# Nanobody variants against a TfoX domain-containing protein

The target, a TfoX domain-containing protein from Actinomycetes: MAFDAELAERVRDVLGPRAGLAEKRMFSGLAFLLDGNMVCAVMSRGLMLRVGPDAYPTAIIQDGVSPFEMRGRAMNGWVLVDPAAVAGTDALIDWLDQGVRFAGGLPPGGTAKKKASRRTARGAAS

The starting nanobody, numbered sequentially rather than by an antibody scheme: QVQLVESGGGLVQAGGSLRLSCAASGSTSSIKVMGWYRQAPGKQRELVAAISKSGKTLYADSVKGRFTLSRDNAKNTVYLQMNSLKPEDTAVYYCNVLAGRQYWGQGTQVTVSS

Here is the predicted structure of the unmutated complex.
């Protein structure tokens, strides 16, 4: 399997429904985006999570948390959280809340920019 | 659920030393990270040092080699030994604990005179 389907369902349950939330299948996992900004991705190795540059140093010293790397290079502000570290529901909620708070503070990105511009008068909420 | 008691701040001449302590009580089994932040007047709060449950440490570049963070797991207490203090270390120092959420101490003033 390309990603942990059971963890993906747990993530979906915690995050949704919520205005601006989208899922995107990637060849390496299932990404969850808020207003076009990635919050996290469920992968086979665990939960890739965007904590941001300010929280990153203290996140990576926690047990079960490591830098997320692409091509051998750590991505500042991104962590990989081991499945064991999010096995409990409270732990998963805490990590996902951190990711939502960071992404929710960013300007809208990508296709979410276009949707946000078109939908400003609708007041869609969940 | 976590209460923090800080001590050890004060006034010291440049080149001197201070030792800060922070004792955590309450729901201490959930503590993942303990550490210290500081905030100088007109500046943003910045991380000084942090230590994980397993003892992995992190230091701000500006304090490496001068500050040492240690942890007494039996007492749930963290100590920041600050040596070779400089006027630029002048700030309010805050204990910080991550235990599901962040908990902050009241802050203790450290003033380093030239």
């Amino acid at each position: 399997m390309a990603f942990d389907a059971e963890l993906a369902e747990r993530v979906r349950d915690v995050l949704g429904p919520r205005a601006g939330l989208a899922e995107k299948r990637m060849f390496s996992g299932l990404a969850f985006l808020l207003d076009g900004n990635m919050v996290c991705a469920v992968m086979s190795r665990g939960l890739m999570l965007r904590v941001g540059p300010d929280a990153y140093p203290t996140a990576i010293i926690q047990d079960g948390v490591s830098p997320f790397e692409m091509r051998g290079r750590a991505m500042n502000g991104w962590v990989l959280v081991d499945p064991a570290a999010v096995a409990g529901t409270d732990a998963l909620i805490d990590w996902l809340d951190q990711g939502v708070r960071f992404a929710g503070g960013l300007p809208p990105g990508g296709t979410a920019k276009k949707k946000a511009s078109r939908r400003t008068a609708r007041g869609a909420a969940s | 659920q976590v209460q923090l008691v800080e001590s050890g701040g004060g006034l010291v001449q440049a080149g001197g030393s201070l030792r800060l302590s922070c004792a955590a009580s309450g729901s201490t089994s959930s503590i993942k990270v303990m550490g210290w932040y500081r905030q100088a007047p007109g500046k943003q709060r910045e991380l000084v040092a942090a230590i994980s449950k397993s003892g992995k440490t992190l230091y701000a570049d500006s304090v490496k080699g001068r500050f040492t963070l240690s942890r007494d797991n039996a007492k749930n207490t963290v100590y920041l030994q600050m040596n070779s203090l400089k006027p630029e270390d002048t700030a309010v120092y805050y204990c910080n604990v991550l235990a599901g959420r962040q908990y902050w101490g009241q802050g203790t003033q450290v003033t380093v005179s030239s």

All structures and effects on binding described here are computed, not measured in a laboratory.

## 1. I51L + S52T

Is I51L + S52T harmful or helpful to the complex?

Prediction: Very harmful, so the starting design stays.

In the binder's CDR2, S52 rests against target I61 and hydrogen-bonds to its backbone, while I51 only grazes that residue. The variant has no reliable docked position. Threonine's extra methyl group may crowd the hydrogen bond, but the two changes cannot be judged separately.

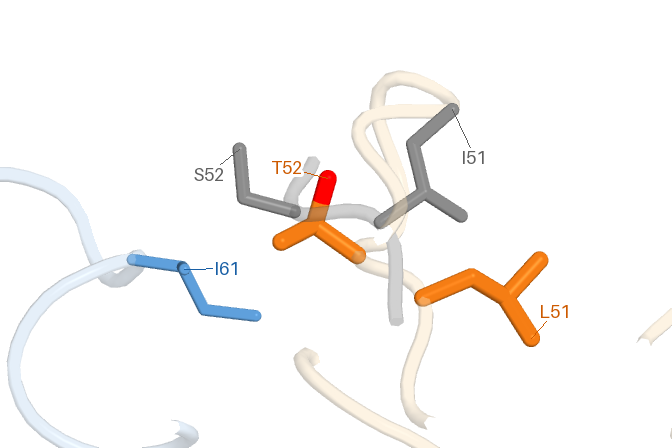
S52T and I51L beside target I61, with old side chains in gray, new ones in orange and target residues in blue. These views use one predicted model apiece and draw its polar contacts as dashes; the description keeps to bonds found in a majority of the models.

## 2. S54Y

Could S54Y strengthen binding to the target?

Prediction: No, it likely weakens binding sharply.

Binder S54, in CDR2, hydrogen-bonds to D63 in a target loop. With tyrosine there, the binder cannot be placed with confidence. Tyrosine also has a hydroxyl, but holds it much farther from the backbone, probably too far to replace serine's.

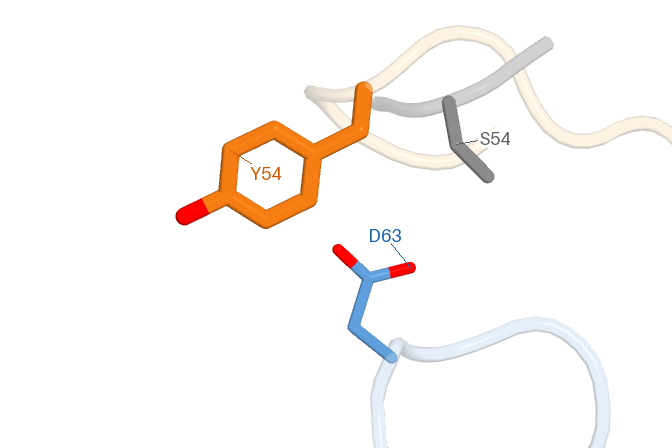
S54Y near target D63.

## 3. K32L + G100R

Does binding go down after K32L + G100R?

Prediction: Yes, it goes down a long way.

Binder K32 in CDR1 lies against target Q62, and G100 in CDR3 brushes target D94. Arginine might seem a good partner for that aspartate, yet no dependable complex emerges. Either the loss of lysine or the bulk replacing glycine could be responsible.

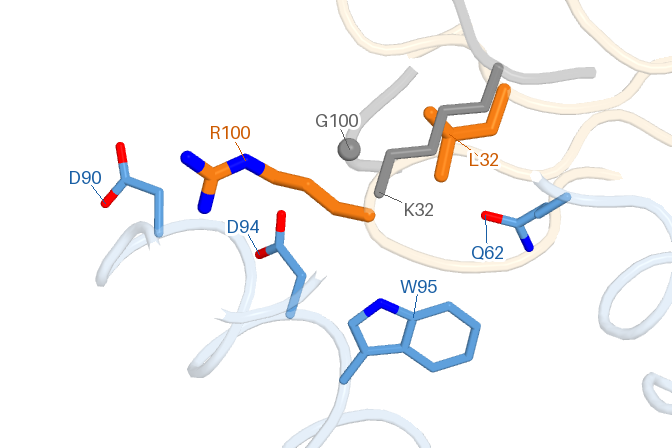
G100R and K32L with target Q62, D90, D94 and W95.

## 4. A50G + S54F

In which direction does A50G + S54F shift affinity?

Prediction: Downward; affinity likely drops.

Binder A50, at the start of CDR2, lightly touches target T58 and I61. Glycine removes its methyl group, while phenylalanine at 54 cannot hydrogen-bond to target D63. The binding position becomes uncertain, and either change may contribute.

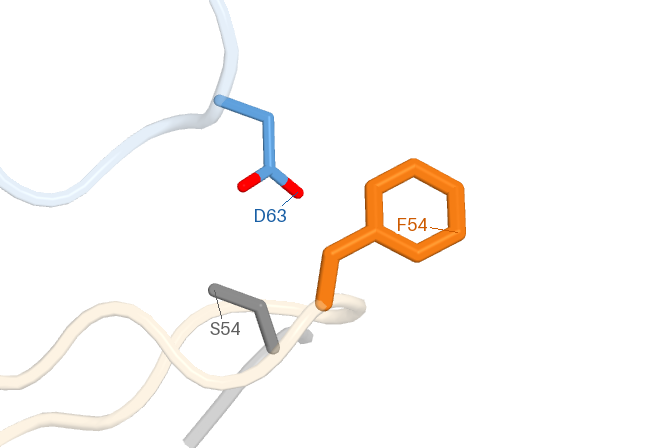
S54F near target D63.

## 5. K32I

Does K32I help or harm the complex?

Prediction: It harms it greatly.

This change alone replaces the binder lysine lying against target Q62, and it leaves no trustworthy binding position. As with leucine in variant 3, a shorter, uncharged side chain seems a poor substitute for lysine's reach and polar tip.

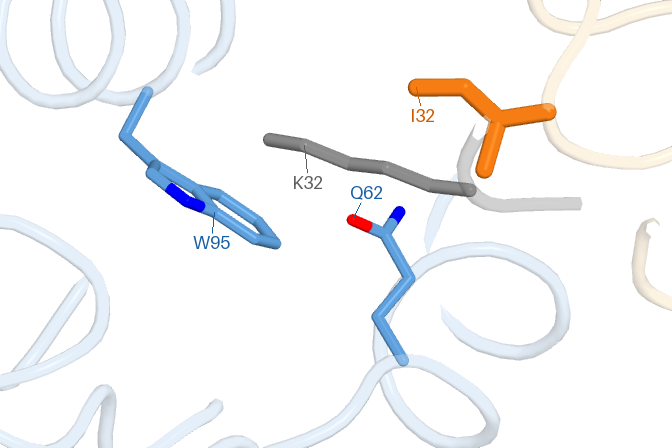
K32I with target Q62 and W95.

## 6. I51L + S52N

Could I51L + S52N tighten binding?

Prediction: No, binding likely becomes much weaker.

Asparagine can form hydrogen bonds, but it is larger than binder S52 and may not fit against the backbone of target I61. The docking is again unreliable. Because I51L is also present, as in variant 1, its share remains unknown.

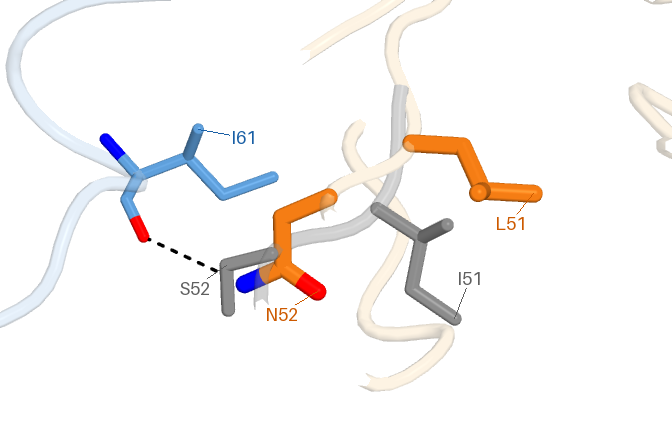
S52N and I51L beside target I61.

## 7. K53R

Is binding weaker after K53R?

Prediction: No, it stays about level, and the change is not kept.

Binder K53 in CDR2 has no steady contact with the target. Arginine keeps the positive charge and just reaches target D63, apparently too loosely to matter.

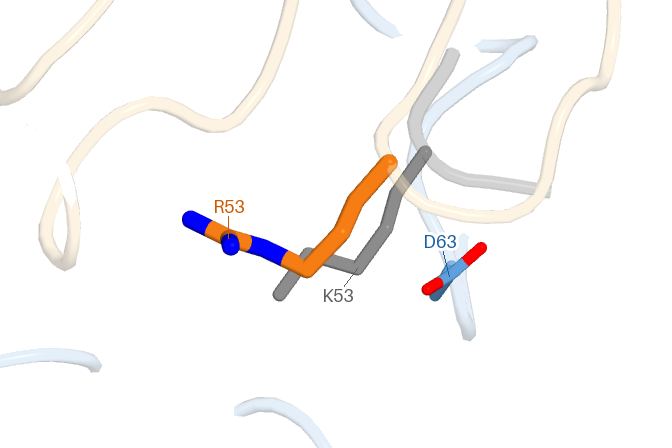
K53R near target D63.

## 8. S52T + L58F

Which way does S52T + L58F move affinity?

Prediction: Steeply downward.

Binder L58, at the end of CDR2, sits against P57 in a target helix. The variant puts a larger ring there and again alters the serine bonded to target I61. No convincing complex forms, possibly because of crowding at one or both sites.

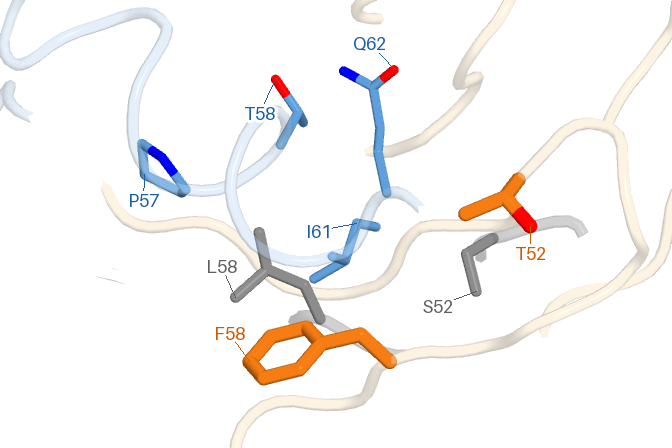
S52T and L58F with target P57, T58, I61 and Q62.

## 9. T57I + Q102D

Is T57I + Q102D harmful or helpful to the complex?

Prediction: Helpful. This becomes the best design so far, and both changes carry forward.

Binder position 57 in CDR2 makes no steady target contact as either threonine or isoleucine. In CDR3, Q102 has none either, but D102 meets R122 near the target's C-terminus and forms a salt bridge. Meanwhile, binder V33 loses contact with target I61. The new charge pair is a plausible source of the gain, though an indirect effect of T57I cannot be excluded.

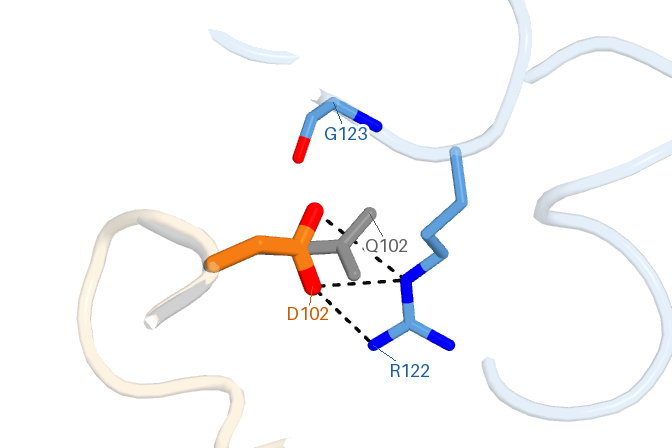
Q102D with target R122 and G123, the old binder laid onto the new pose.

## 10. L58V

Could L58V boost affinity for the target?

Prediction: Yes, it likely does. L58V joins the best design so far.

At this stage binder L58 touches both P57 and I61 on the target, and valine preserves those contacts. The binder's framework residue L47 now also reaches target P57. A smaller hydrophobic side chain probably lets this nonpolar patch settle more snugly.

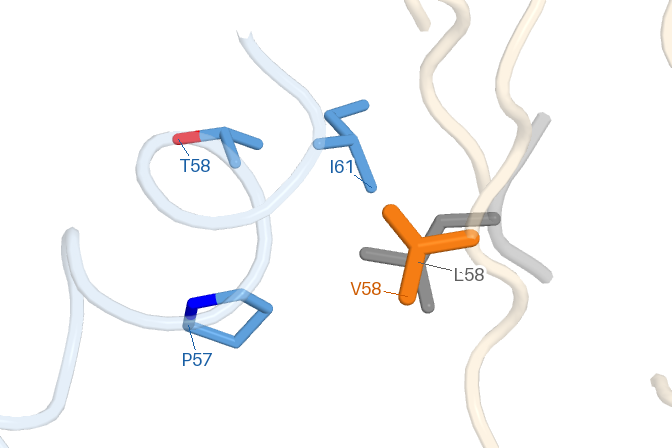
L58V with target P57, T58 and I61.

## 11. G100T

Does binding fall with G100T?

Prediction: No, it stays roughly level with the best design so far, and G100 remains.

Like glycine, threonine at binder position 100 only skims target D94. Binder K32 gains a salt bridge to that aspartate without a net benefit, perhaps because exposed charges already interact well with water.

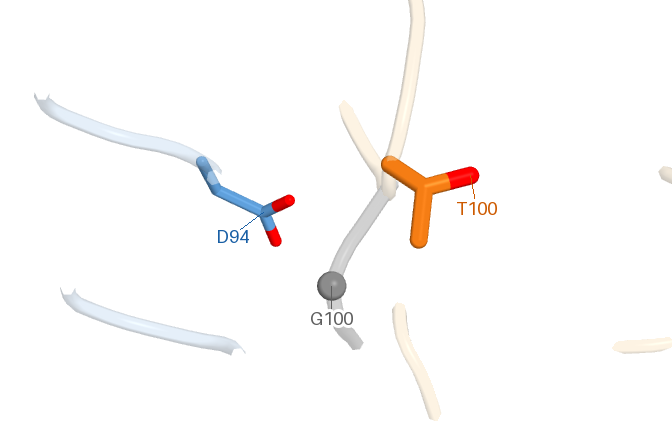
G100T near target D94.

## 12. S52N + S54N

In which direction does S52N + S54N shift affinity?

Prediction: Downward, by a wide margin.

Both binder serines that hydrogen-bond to the target loop, at I61 and D63, become asparagine. The binder's placement is then uncertain. Polarity alone seems insufficient, presumably because these bonds depend on side-chain length and direction.

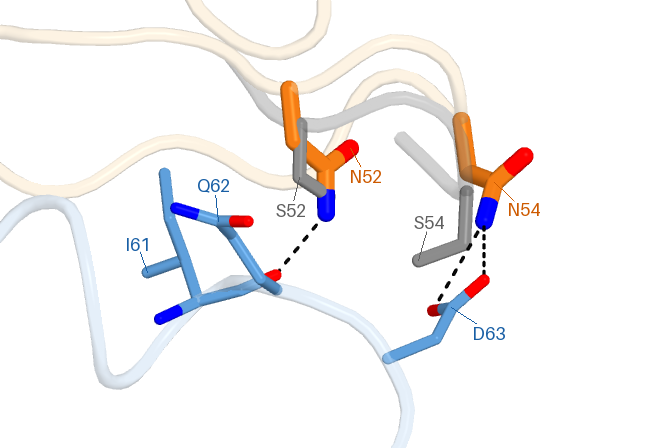
S52N and S54N with target I61, Q62 and D63.

## 13. V33F + S54A

Does V33F + S54A help or harm the complex?

Prediction: It does substantial harm.

Binder V33 in CDR1 now nestles against target T58 and Q62, where phenylalanine may be too large. Alanine at 54 is small but lacks the hydroxyl that bonds to target D63. Either could explain why no reliable docking is found.

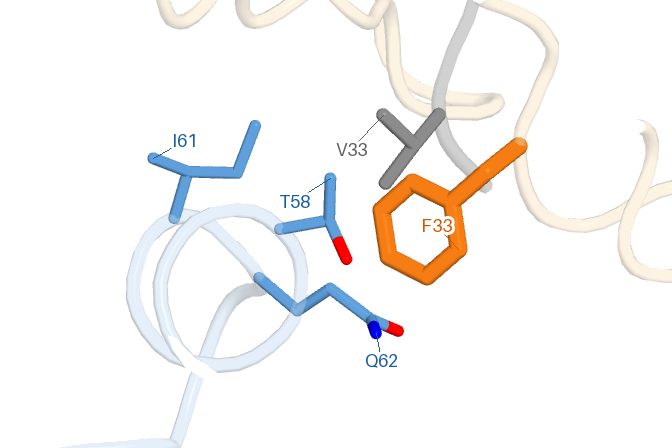
V33F with target T58, I61 and Q62.

## 14. S52F

Could S52F strengthen binding?

Prediction: No, it likely weakens binding severely.

Here binder S52 changes on its own. Phenylalanine cannot make its hydrogen bond to the backbone of target I61, and needs far more room. The variant has no credible binding position, which suggests that a hydrophobic neighbour such as I61 is not reason enough to add a ring.

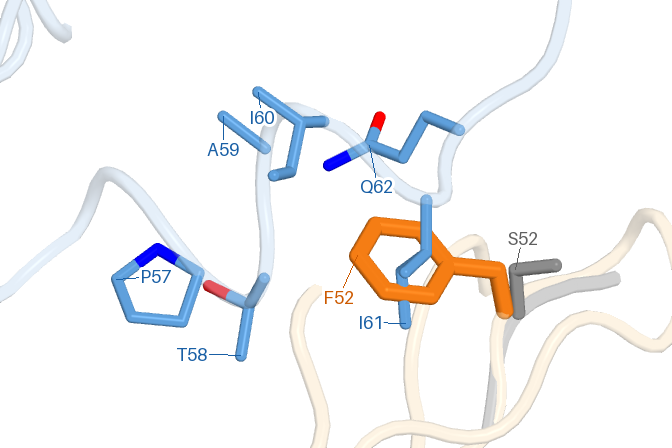
S52F with target P57 through Q62, the variant laid onto the earlier design's pose.

## 15. A50V + G100S

Does binding go down after A50V + G100S?

Prediction: Yes, it drops heavily.

Binder V50 presses against target T58 and I61, which alanine only grazes. However, binder L47 loses target T58, and binder V58 loses target P57. S100 stays at the edge of target D94, and binder K32 gains a salt bridge to that residue. Since G100T is about neutral, the likelier cause is valine wedging the neighbouring contacts apart, though A50V is not tested alone.

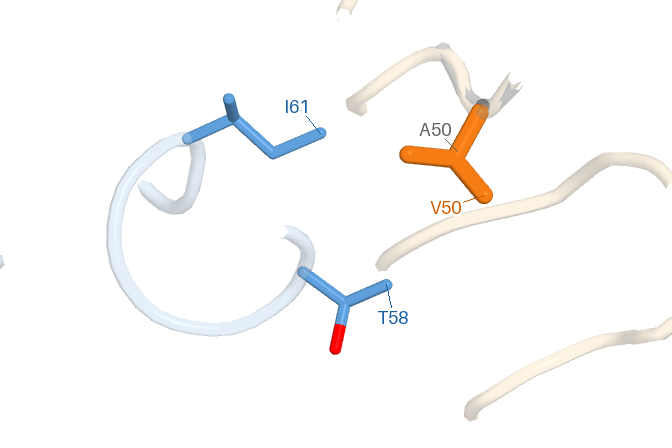
A50V with target T58 and I61, the old binder laid onto the new pose.

## 16. L98V + G100D

Which way does L98V + G100D move affinity?

Prediction: Downward; affinity likely falls.

In the binder's CDR3, L98 brushes target Q62, and V98 brushes T58 as well. Position 100 trades its slight contact with target D94 for one with R101, perhaps because like charges repel. The whole binder shifts: its V33 reaches target I61, and its Y37 hydrogen-bonds to the backbone of target D54. These gains apparently do not offset the loss of binder L47 against target T58 and binder V58 against target P57.

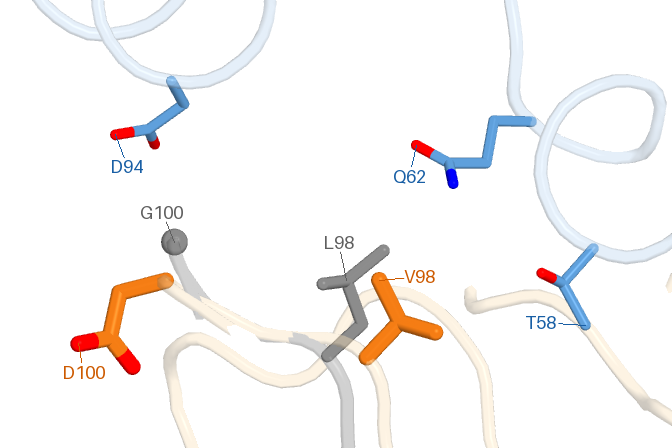
L98V and G100D with target T58, Q62 and D94.

## 17. K56R + L98I

Is K56R + L98I harmful or helpful to the complex?

Prediction: Helpful. Both changes are kept in the best design so far.

Binder K56 in CDR2 simply leans on target I61. Arginine retains that contact, hydrogen-bonds to the backbone of target I61 and Q62, and forms a salt bridge with target D63. Its broad guanidinium group suits a loop offering both backbone oxygens and a negative charge. Binder I98 only lightly touches target T58 and Q62, so arginine is the more plausible contributor, although neither change is isolated.

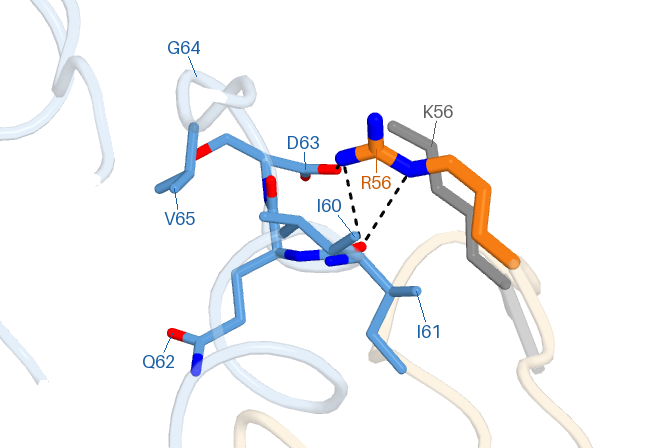
K56R with target I60 through V65, including I61, Q62 and D63.

## 18. A50Y + S54K

Could A50Y + S54K boost affinity?

Prediction: No, it likely falls far below that of the best design so far.

Binder K54 replaces serine's hydrogen bond with a salt bridge to target D63. Binder Y50 lies against target T58, while binder V33 and L47 both lose that residue and V33 picks up target I61. The tyrosine may be displacing its neighbours, or lysine may fit worse than serine despite its favorable charge.

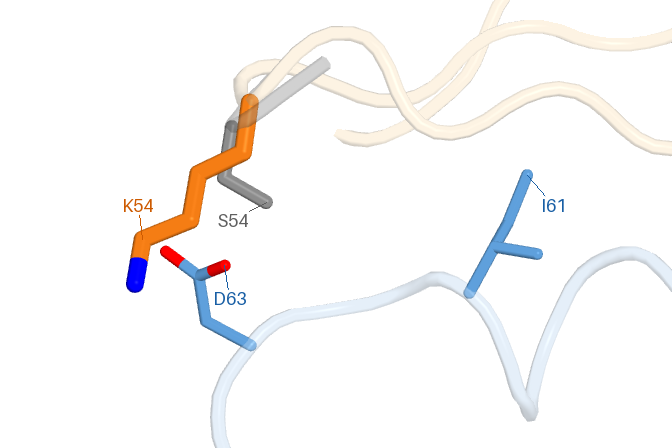
S54K with target I61 and D63.

## 19. S52V + V58E

Is binding weaker after S52V + V58E?

Prediction: Yes, much weaker, and neither change is kept.

Valine removes the binder hydroxyl that bonds to the backbone of target I61. Glutamate at binder position 58 places a charge against nonpolar target P57 and I61. Both are plausible reasons why the complex cannot be modelled with confidence.

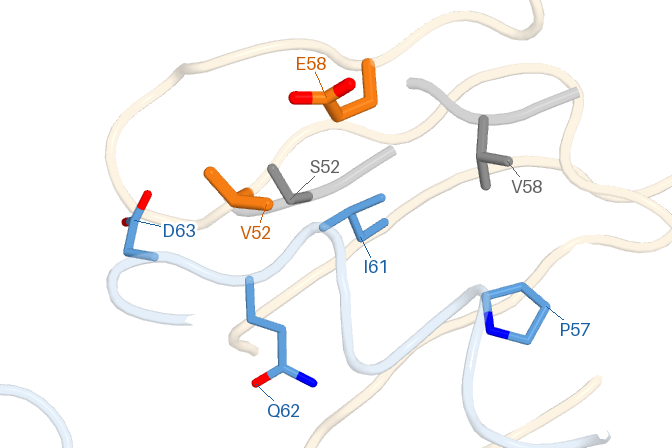
S52V and V58E with target P57, I61, Q62 and D63.

## The resulting design

The best design overall is variant 17, which carries K56R + T57I + L58V + L98I + Q102D. It is predicted to bind far better than the start, with a confidently modelled interface.

Its sequence: QVQLVESGGGLVQAGGSLRLSCAASGSTSSIKVMGWYRQAPGKQRELVAAISKSGRIVYADSVKGRFTLSRDNAKNTVYLQMNSLKPEDTAVYYCNVIAGRDYWGQGTQVTVSS

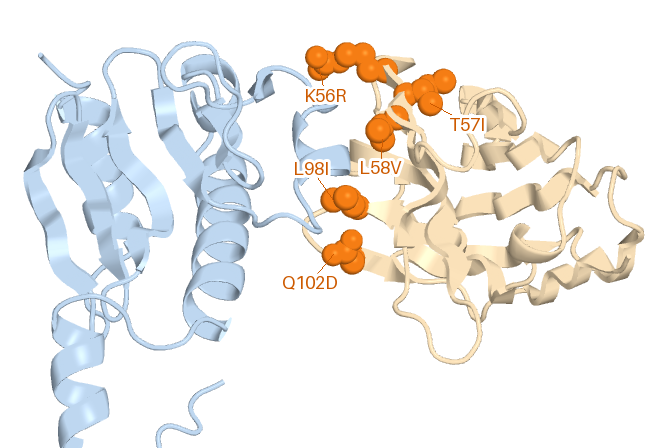
The whole final complex, with the target in pale blue, the binder in pale orange and side chains that differ from the start as orange spheres.

## What this target wants from a binder

The predictions favor a close fit to the target's helix at P57 and T58 and the following loop from I61 to D63. Against the loop, they favor serines at binder positions 52 and 54, hydrogen-bonded to the I61 backbone and to D63. Arginine at binder position 56 engages both the loop's backbone and its charge, while lysine at 32 lies against target Q62.

Toward the helix, they favor modest hydrophobic side chains on the binder: V33, L47 and V58, with a small alanine at 50. Binder D102 arrives in an improved variant, but its salt bridge to target R122 is not among the final design's main contacts, so its role is less certain.

The changes to avoid, on these predictions, are replacing either serine or swapping K32 for a branched hydrophobic residue. Extra bulk at binder positions 33, 50 or 58 and a charge at 58 or 100 also look unfavorable, though these appear only alongside other changes. A new salt bridge is no guarantee of a gain, and added contacts look most useful when the existing fit around target P57, T58 and I61 is preserved.